The target is the SCP2 sterol-binding domain-containing protein from Diaphorobacter.

Target sequence: MEQDSLLRIFESIPEHVNRNAHLVHRGRYMNARLKISLADVPYLMEIRDGKIAQLTRTFPLFQTTDLVISAGSDAWAALWEKFPKAGWHDIFALHKRGAMQIEGESQVLFSNLQYLKDVLNTPRLRHGA

Starting design, a 68-residue minibinder: IEEQLAELARFLEENAGDERAGHLLDNLRIVREAWADDAPPTGAFLRQARALVRFLRRFRREFRRAQQ

Computed backbone of the complex, before any changes:
Amino acid sequence: MEQDSLLRIFESIPEHVNRNAHLVHRGRYMNARLKISLADVPYLMEIRDGKIAQLTRTFPLFQTTDLVISAGSDAWAALWEKFPKAGWHDIFALHKRGAMQIEGESQVLFSNLQYLKDVLNTPRLRHGA
Amino acid sequence: IEEQLAELARFLEENAGDERAGHLLDNLRIVREAWADDAPPTGAFLRQARALVRFLRRFRREFRRAQQ
Repeated sequence: MEQDSLLRIFESIPEHVNRNAHLVHRGRYMNARLKISLADVPYLMEIRDGKIAQLTRTFPLFQTTDLVISAGSDAWAALWEKFPKAGWHDIFALHKRGAMQIEGESQVLFSNLQYLKDVLNTPRLRHGA
Repeated sequence: IEEQLAELARFLEENAGDERAGHLLDNLRIVREAWADDAPPTGAFLRQARALVRFLRRFRREFRRAQQ
């Protein structure tokens, strides 16, 4: 998959998440800033009360983040396939095999892991799920 | 680590009527599913699994103290 297509797919996440009232409700206690990198392209994602308040490719000076998630283009592409292969089907499976790095505040990560998994899986909806 | 996660899962299951415990149980199941995959884990994954054990043990202590 072309990198430009991956970036457009990733940038659709706020629309998918914010219109899904069940998902927003499940994440309602999460207030965090994430650095999410697709290969060498970093994004700042700000989550407020379970909604994606901001997704930008620029970081304000001195911006801190609570979580860092990074992977190569092949890992993101595999994650977003209509029928992902076992072991490439969620962010923690990718993390286990070294295809994705997940770092940051343990309480933020583990308190919101299901929500984060679902947020980052929303690009699969483009397949008409 | 696997044995420790299983112990903590049992604790969370026994207390899943509590909203916070049930929420953490759902999250723990994601990690346990990844753990069960045959692929060898990276060191980074192992460090996070150990951090999860510490986090859940702290939650368990605080949960039990609140019951007193």

All structures and binding outcomes described here are computed predictions, not measurements.

## D37G

The first change is D37G, and predicted binding goes down. Asp37, in the binder's loop between helices 2 and 3, forms a salt bridge with the target's Arg97, rests against Lys96 and makes a backbone hydrogen bond to that lysine. Glycine keeps only the backbone bond, which suggests that the aspartate side chain contributes through its charge and packing. The starting sequence remains the working design.

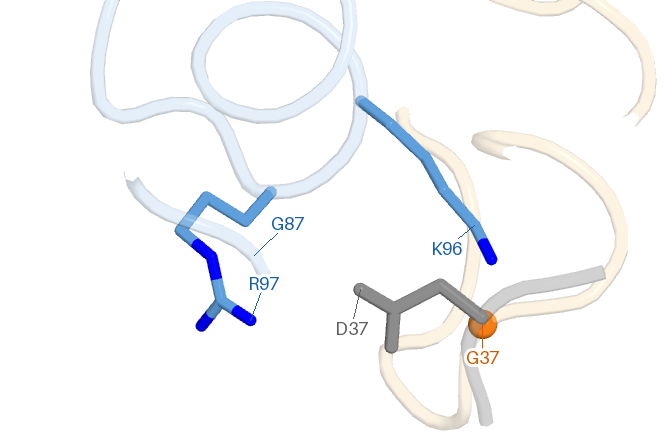
The D37G change, with the old side chain in gray, the new residue in orange and the target's Gly87, Lys96 and Arg97 in blue. These views use one predicted model apiece and draw its polar contacts as dashes; the description keeps to bonds found in a majority of the models.

## H23Q

The mutant bearing H23Q is predicted to stick to the target better than the working design. His23, on binder helix 2, hydrogen-bonds to the backbone of the target's Ser111. Glutamine gives up that bond and only brushes the target's Arg26 and Arg28, so the contacts do not explain the gain. H23Q is carried forward.

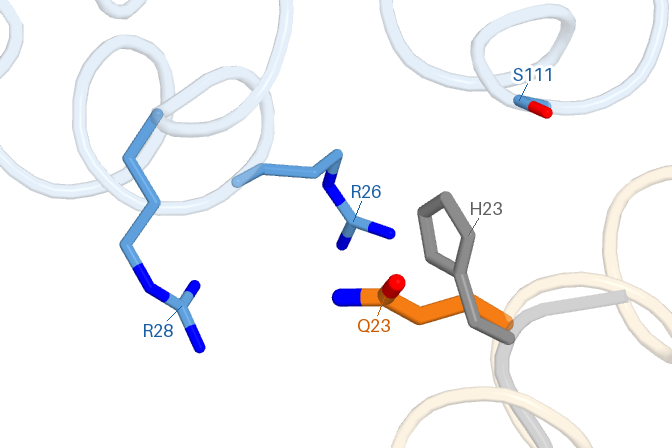
H23Q beside the target's Arg26, Arg28 and Ser111.

## A34W

If A34W is introduced, binding is expected to suffer badly. Ala34, on binder helix 2, sits against the target's Phe92 while its backbone hydrogen-bonds to Lys96. The tryptophan mutant cannot be placed reliably on the target, so its contacts are unknown. Probably the two surfaces meet so closely here that little more than a methyl group fits. Ala34 stays.

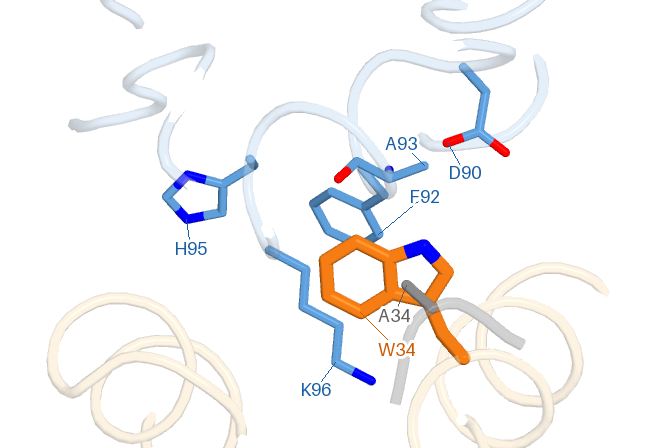
A34W with the target's Asp90, Phe92, Ala93, His95 and Lys96.

## Q4E

With Q4E, the modelled binder grips the target about as well as before. Position 4 lies on binder helix 1, where neither glutamine nor glutamate makes a lasting contact with the target. The added negative charge apparently has nothing across the interface to act on, and the change is not kept.

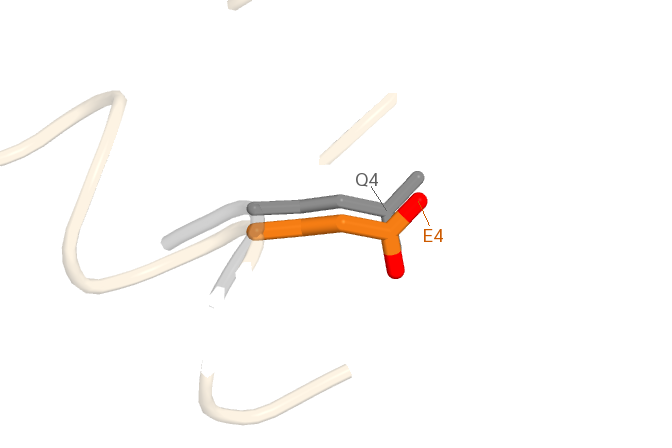
Q4E, with no target residue near enough to be shown.

## L52Q

For L52Q, the direction of predicted binding is downward. Leu52, on binder helix 3, lies against the target's Phe110, and glutamine still reaches that ring. The likely difference is chemical: a polar amide is costly to pull out of water, and a phenyl ring offers little to replace its hydrogen bonds. The working design keeps leucine.

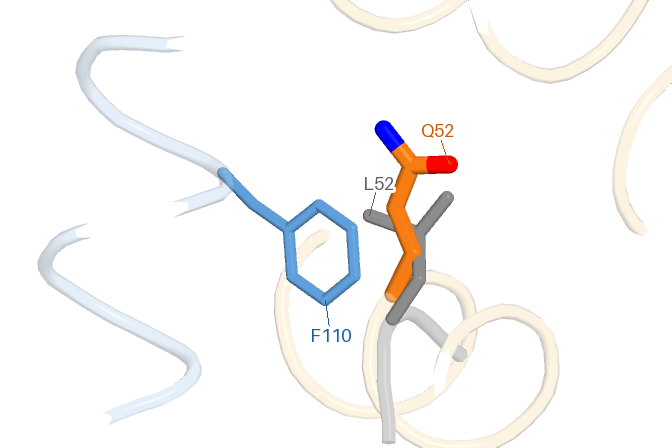
L52Q next to the target's Phe110.

## E33D

The binder carrying E33D is computed to hold the target less well than the working design. Glu33, on helix 2, lies near the target's Asp90, another negative charge. The shorter aspartate has no persistent contact with the target. Separating like charges would ordinarily help, so these contacts leave the loss unexplained. Glu33 is retained.

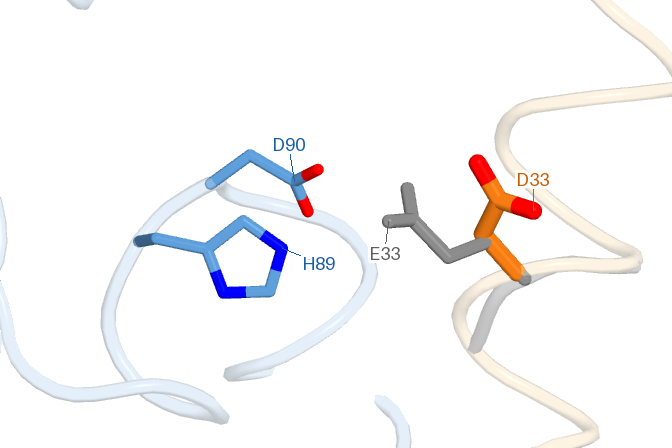
E33D with the target's His89 and Asp90.

## D37Y

If D37Y is made, the predicted verdict is a large loss of binding. Tyrosine preserves the binder loop's backbone bond to the target's Lys96, adds a hydrogen bond to His89 and leans on His89 and Ala93. However, it loses aspartate's salt bridge to Arg97 and its packing against Lys96. The new contacts appear to be a poor trade for the old ones, and the change is dropped.

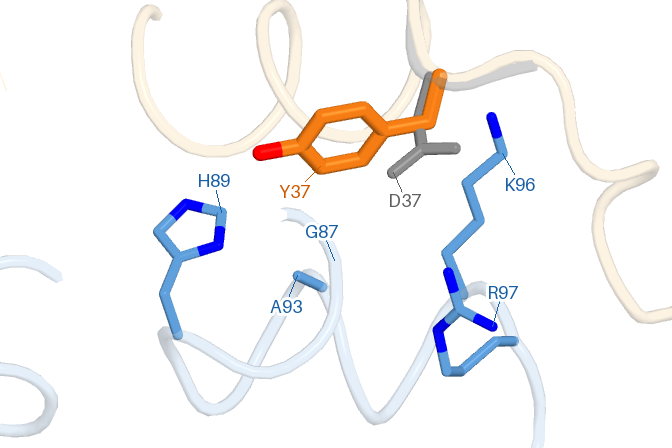
D37Y among the target's Gly87, His89, Ala93, Lys96 and Arg97.

## L52F

With L52F, the binder is predicted to grip the target better. Like leucine, phenylalanine meets the target's Phe110, but it offers a broader, aromatic surface. Contacts also appear elsewhere: the binder's Asp26, Ile30 and Ala51 now touch the target's Gln114, Phe92 and Phe110, respectively.

Read alongside L52Q, this suggests that position 52 rewards nonpolar surface, and that the ring may help both helices settle onto the target. L52F joins H23Q in the working design.

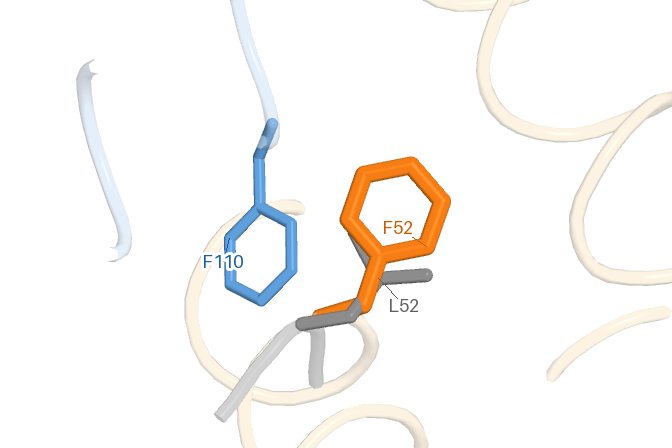
L52F beside the target's Phe110.

## D37E

D37E moves computed binding downward. Glutamate keeps both the backbone bond to the target's Lys96 and the salt bridge to Arg97. It no longer nestles against Lys96, though, and the binder's Ala39 loses its contact with Arg97. Charge alone thus seems insufficient: all three mutants at this position fit the idea that the loop depends on aspartate's particular shape. Asp37 stays.

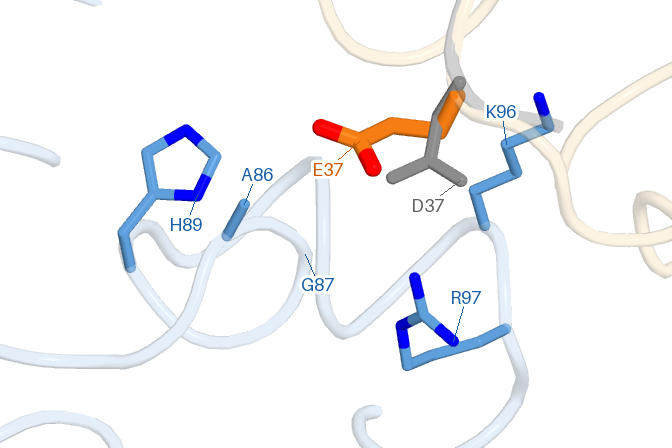
D37E with the target's Ala86, Gly87, His89, Lys96 and Arg97.

## P40A

The mutant bearing P40A is expected to stick about as well as the working design. Pro40, in the same binder loop, only grazes the target's Lys96, and alanine is similarly peripheral to Lys96 and Arg97. Neither these light contacts nor proline's rigidity seems to matter much. The working design is unchanged.

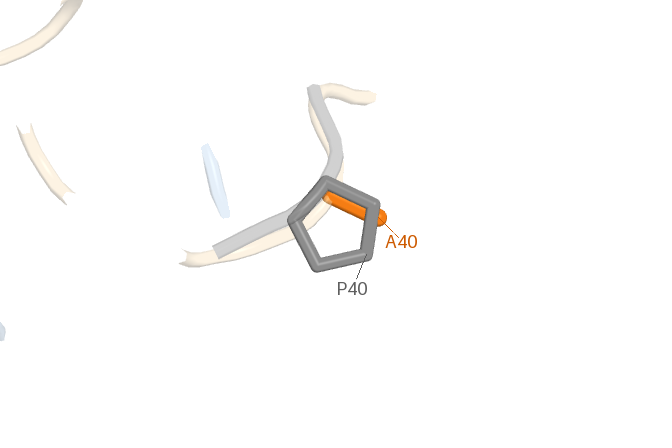
P40A, with no target residue close enough to draw.

## F55S

If F55S is introduced, the prediction is weaker binding. Phe55, on binder helix 3, lies across the target's Gln107 and Phe110, whereas the small, polar serine keeps no dependable contact. Removing the ring probably uncovers part of the nonpolar patch that the binder's Ala51 and Phe52 also use. Phe55 is kept.

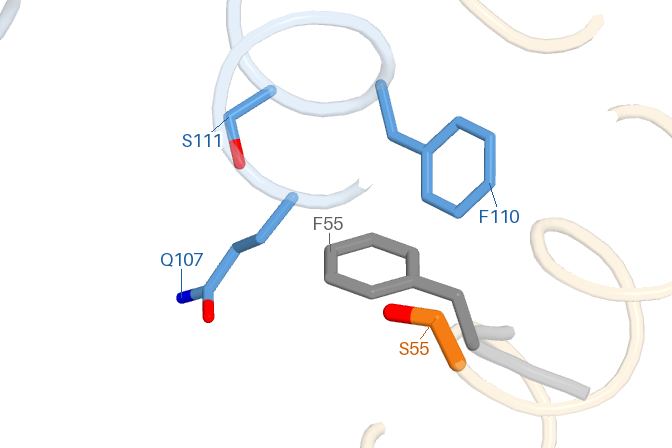
F55S with the target's Gln107, Phe110 and Ser111.

## A34Q

With A34Q, the binder's modelled grip is far worse. Alanine fits against the target's Phe92 and bonds through its backbone to Lys96, but glutamine yields no trustworthy arrangement of the complex. Since a flexible polar side chain and a bulky aromatic one both do so poorly here, lack of room is the simplest inference. The change is discarded.

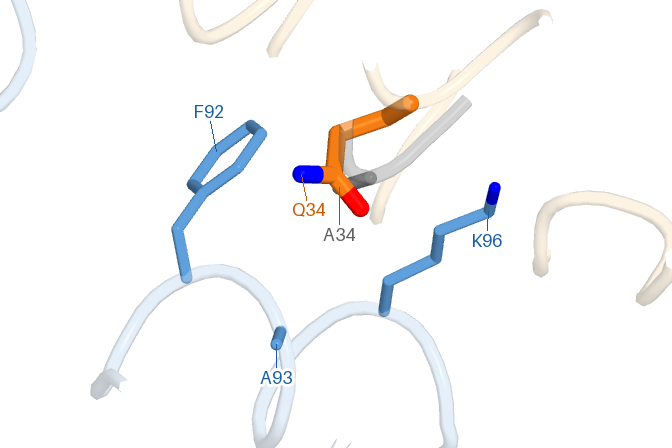
A34Q near the target's Phe92, Ala93 and Lys96.

## T42A

For T42A, predicted binding declines. Thr42, in the binder loop, shares a backbone-to-backbone hydrogen bond with the target's Lys96, and alanine preserves it. Farther away, the binder's Asp26 loses touch with the target's Gln114. The local contacts do not account for the result, although threonine may help shape the loop as it enters helix 3. Thr42 remains.

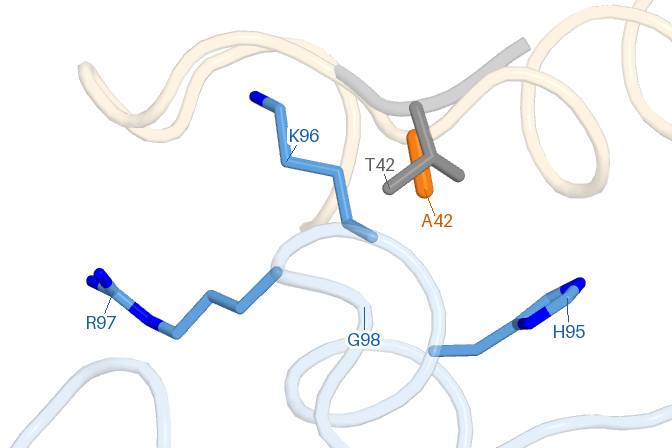
T42A alongside the target's His95, Lys96, Arg97 and Gly98.

## N27W

The binder bearing N27W is predicted to stick far worse than the working design. Asn27, on helix 2, hydrogen-bonds to the target's backbone at Phe110, Ser111 and Gln114, and rests on Leu113. With tryptophan, the binder's placement becomes uncertain. Backbone groups need precisely positioned partners, and a large indole probably can neither fit the space nor reproduce the small amide's bonds. Asn27 is retained.

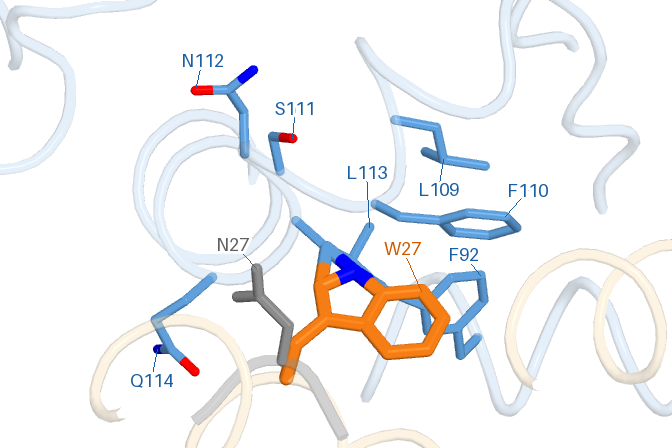
N27W with the target's Phe92 and the stretch from Leu109 to Gln114.

## A44E

If A44E is made, the computed verdict for binding is impairment. Ala44, early in binder helix 3, scarcely reaches the target's His95, while glutamate presses against it. The added contact does not itself explain the decline. One possibility is that the carboxylate loses some water without gaining a hydrogen bond in return. The working design keeps Ala44.

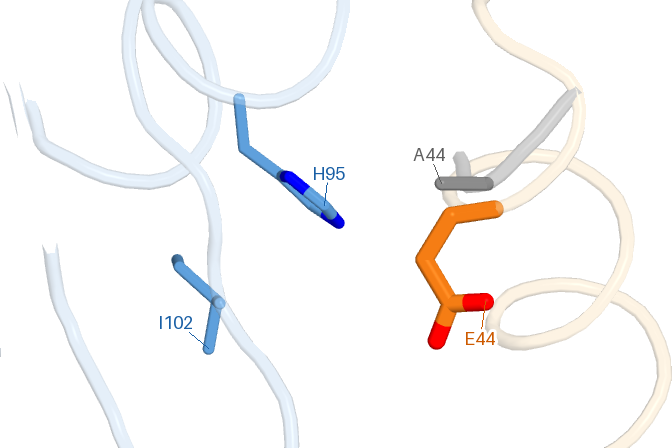
A44E beside the target's His95 and Ile102.

## F45Y

With F45Y, the binder is expected to grip the target much less well. Phe45, on helix 3, sits among the target's Phe92, His95 and Lys96, and tyrosine touches the same residues. No lost contact accounts for the drop. The only chemical difference is a hydroxyl group, which may crowd a snug site or be buried without a partner. Phe45 stays.

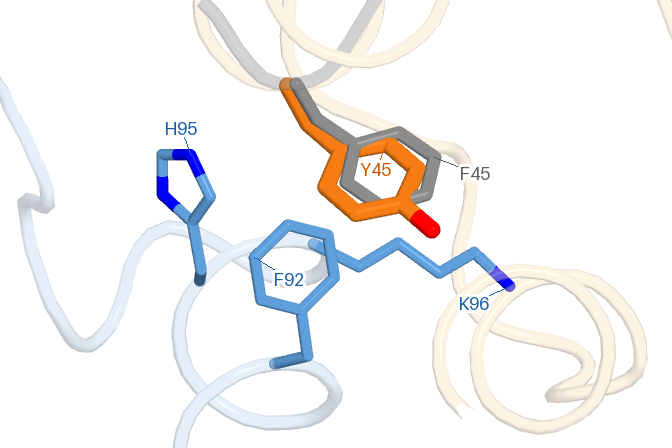
F45Y among the target's Phe92, His95 and Lys96.

## Q48N

Q48N sends predicted binding upward. Gln48, on binder helix 3, hydrogen-bonds to the target's His95 and to the backbone of Ile102, and also lies against His95. Asparagine keeps both bonds without that packing, and the binder's Asp26 loses its contact with the target's Gln114.

No new contact explains the gain, but a shorter side chain may give up less freedom in forming the same bonds. Q48N is carried forward.

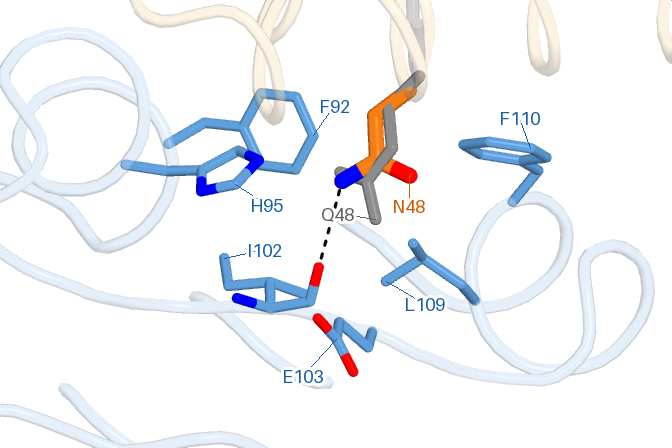
Q48N with nearby target residues, including Phe92, His95, Ile102 and Phe110.

## The resulting design

The best design combines H23Q, L52F and Q48N, and it is predicted to bind far better than the starting design.

Final sequence: IEEQLAELARFLEENAGDERAGQLLDNLRIVREAWADDAPPTGAFLRNARAFVRFLRRFRREFRRAQQ

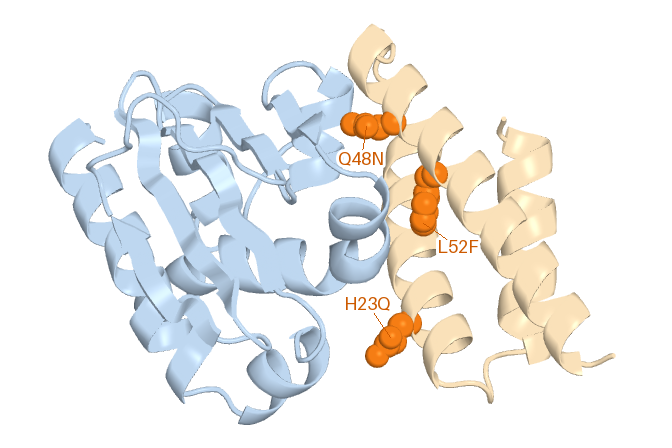
The whole final complex, with the target in pale blue, the binder in pale orange and the side chains that differ from the start as orange spheres.

## What this target wants from a binder

The predictions favor two binder helices that cover the target's Phe92 and Phe110 with nonpolar side chains. Around Phe92, the binder supplies Ile30, Val31, a small Ala34 and Phe45, whose ring does much better without a hydroxyl. Around Phe110 it supplies Ala51, Phe52 and Phe55. At position 52, phenylalanine is favored over leucine, and leucine over glutamine.

At the main polar contacts, the predictions favor short side chains. The binder's Asn27 bonds to the target's backbone, Asn48 to the target's His95 and Ile102, and Asp37 pairs with the target's Arg97. The binder's loop and the end of helix 2 also surround the target's Lys96 with backbone hydrogen bonds. Gln23, Glu33 and Thr42 in the binder are preferred to the alternatives tried, for reasons the contacts leave open.

For predicted binding, the changes most worth avoiding are added bulk at binder positions 27 and 34 and tyrosine at 37 or 45. Glycine or glutamate at 37, glutamate at 44, and polar replacements facing the target's Phe110 are also disfavored.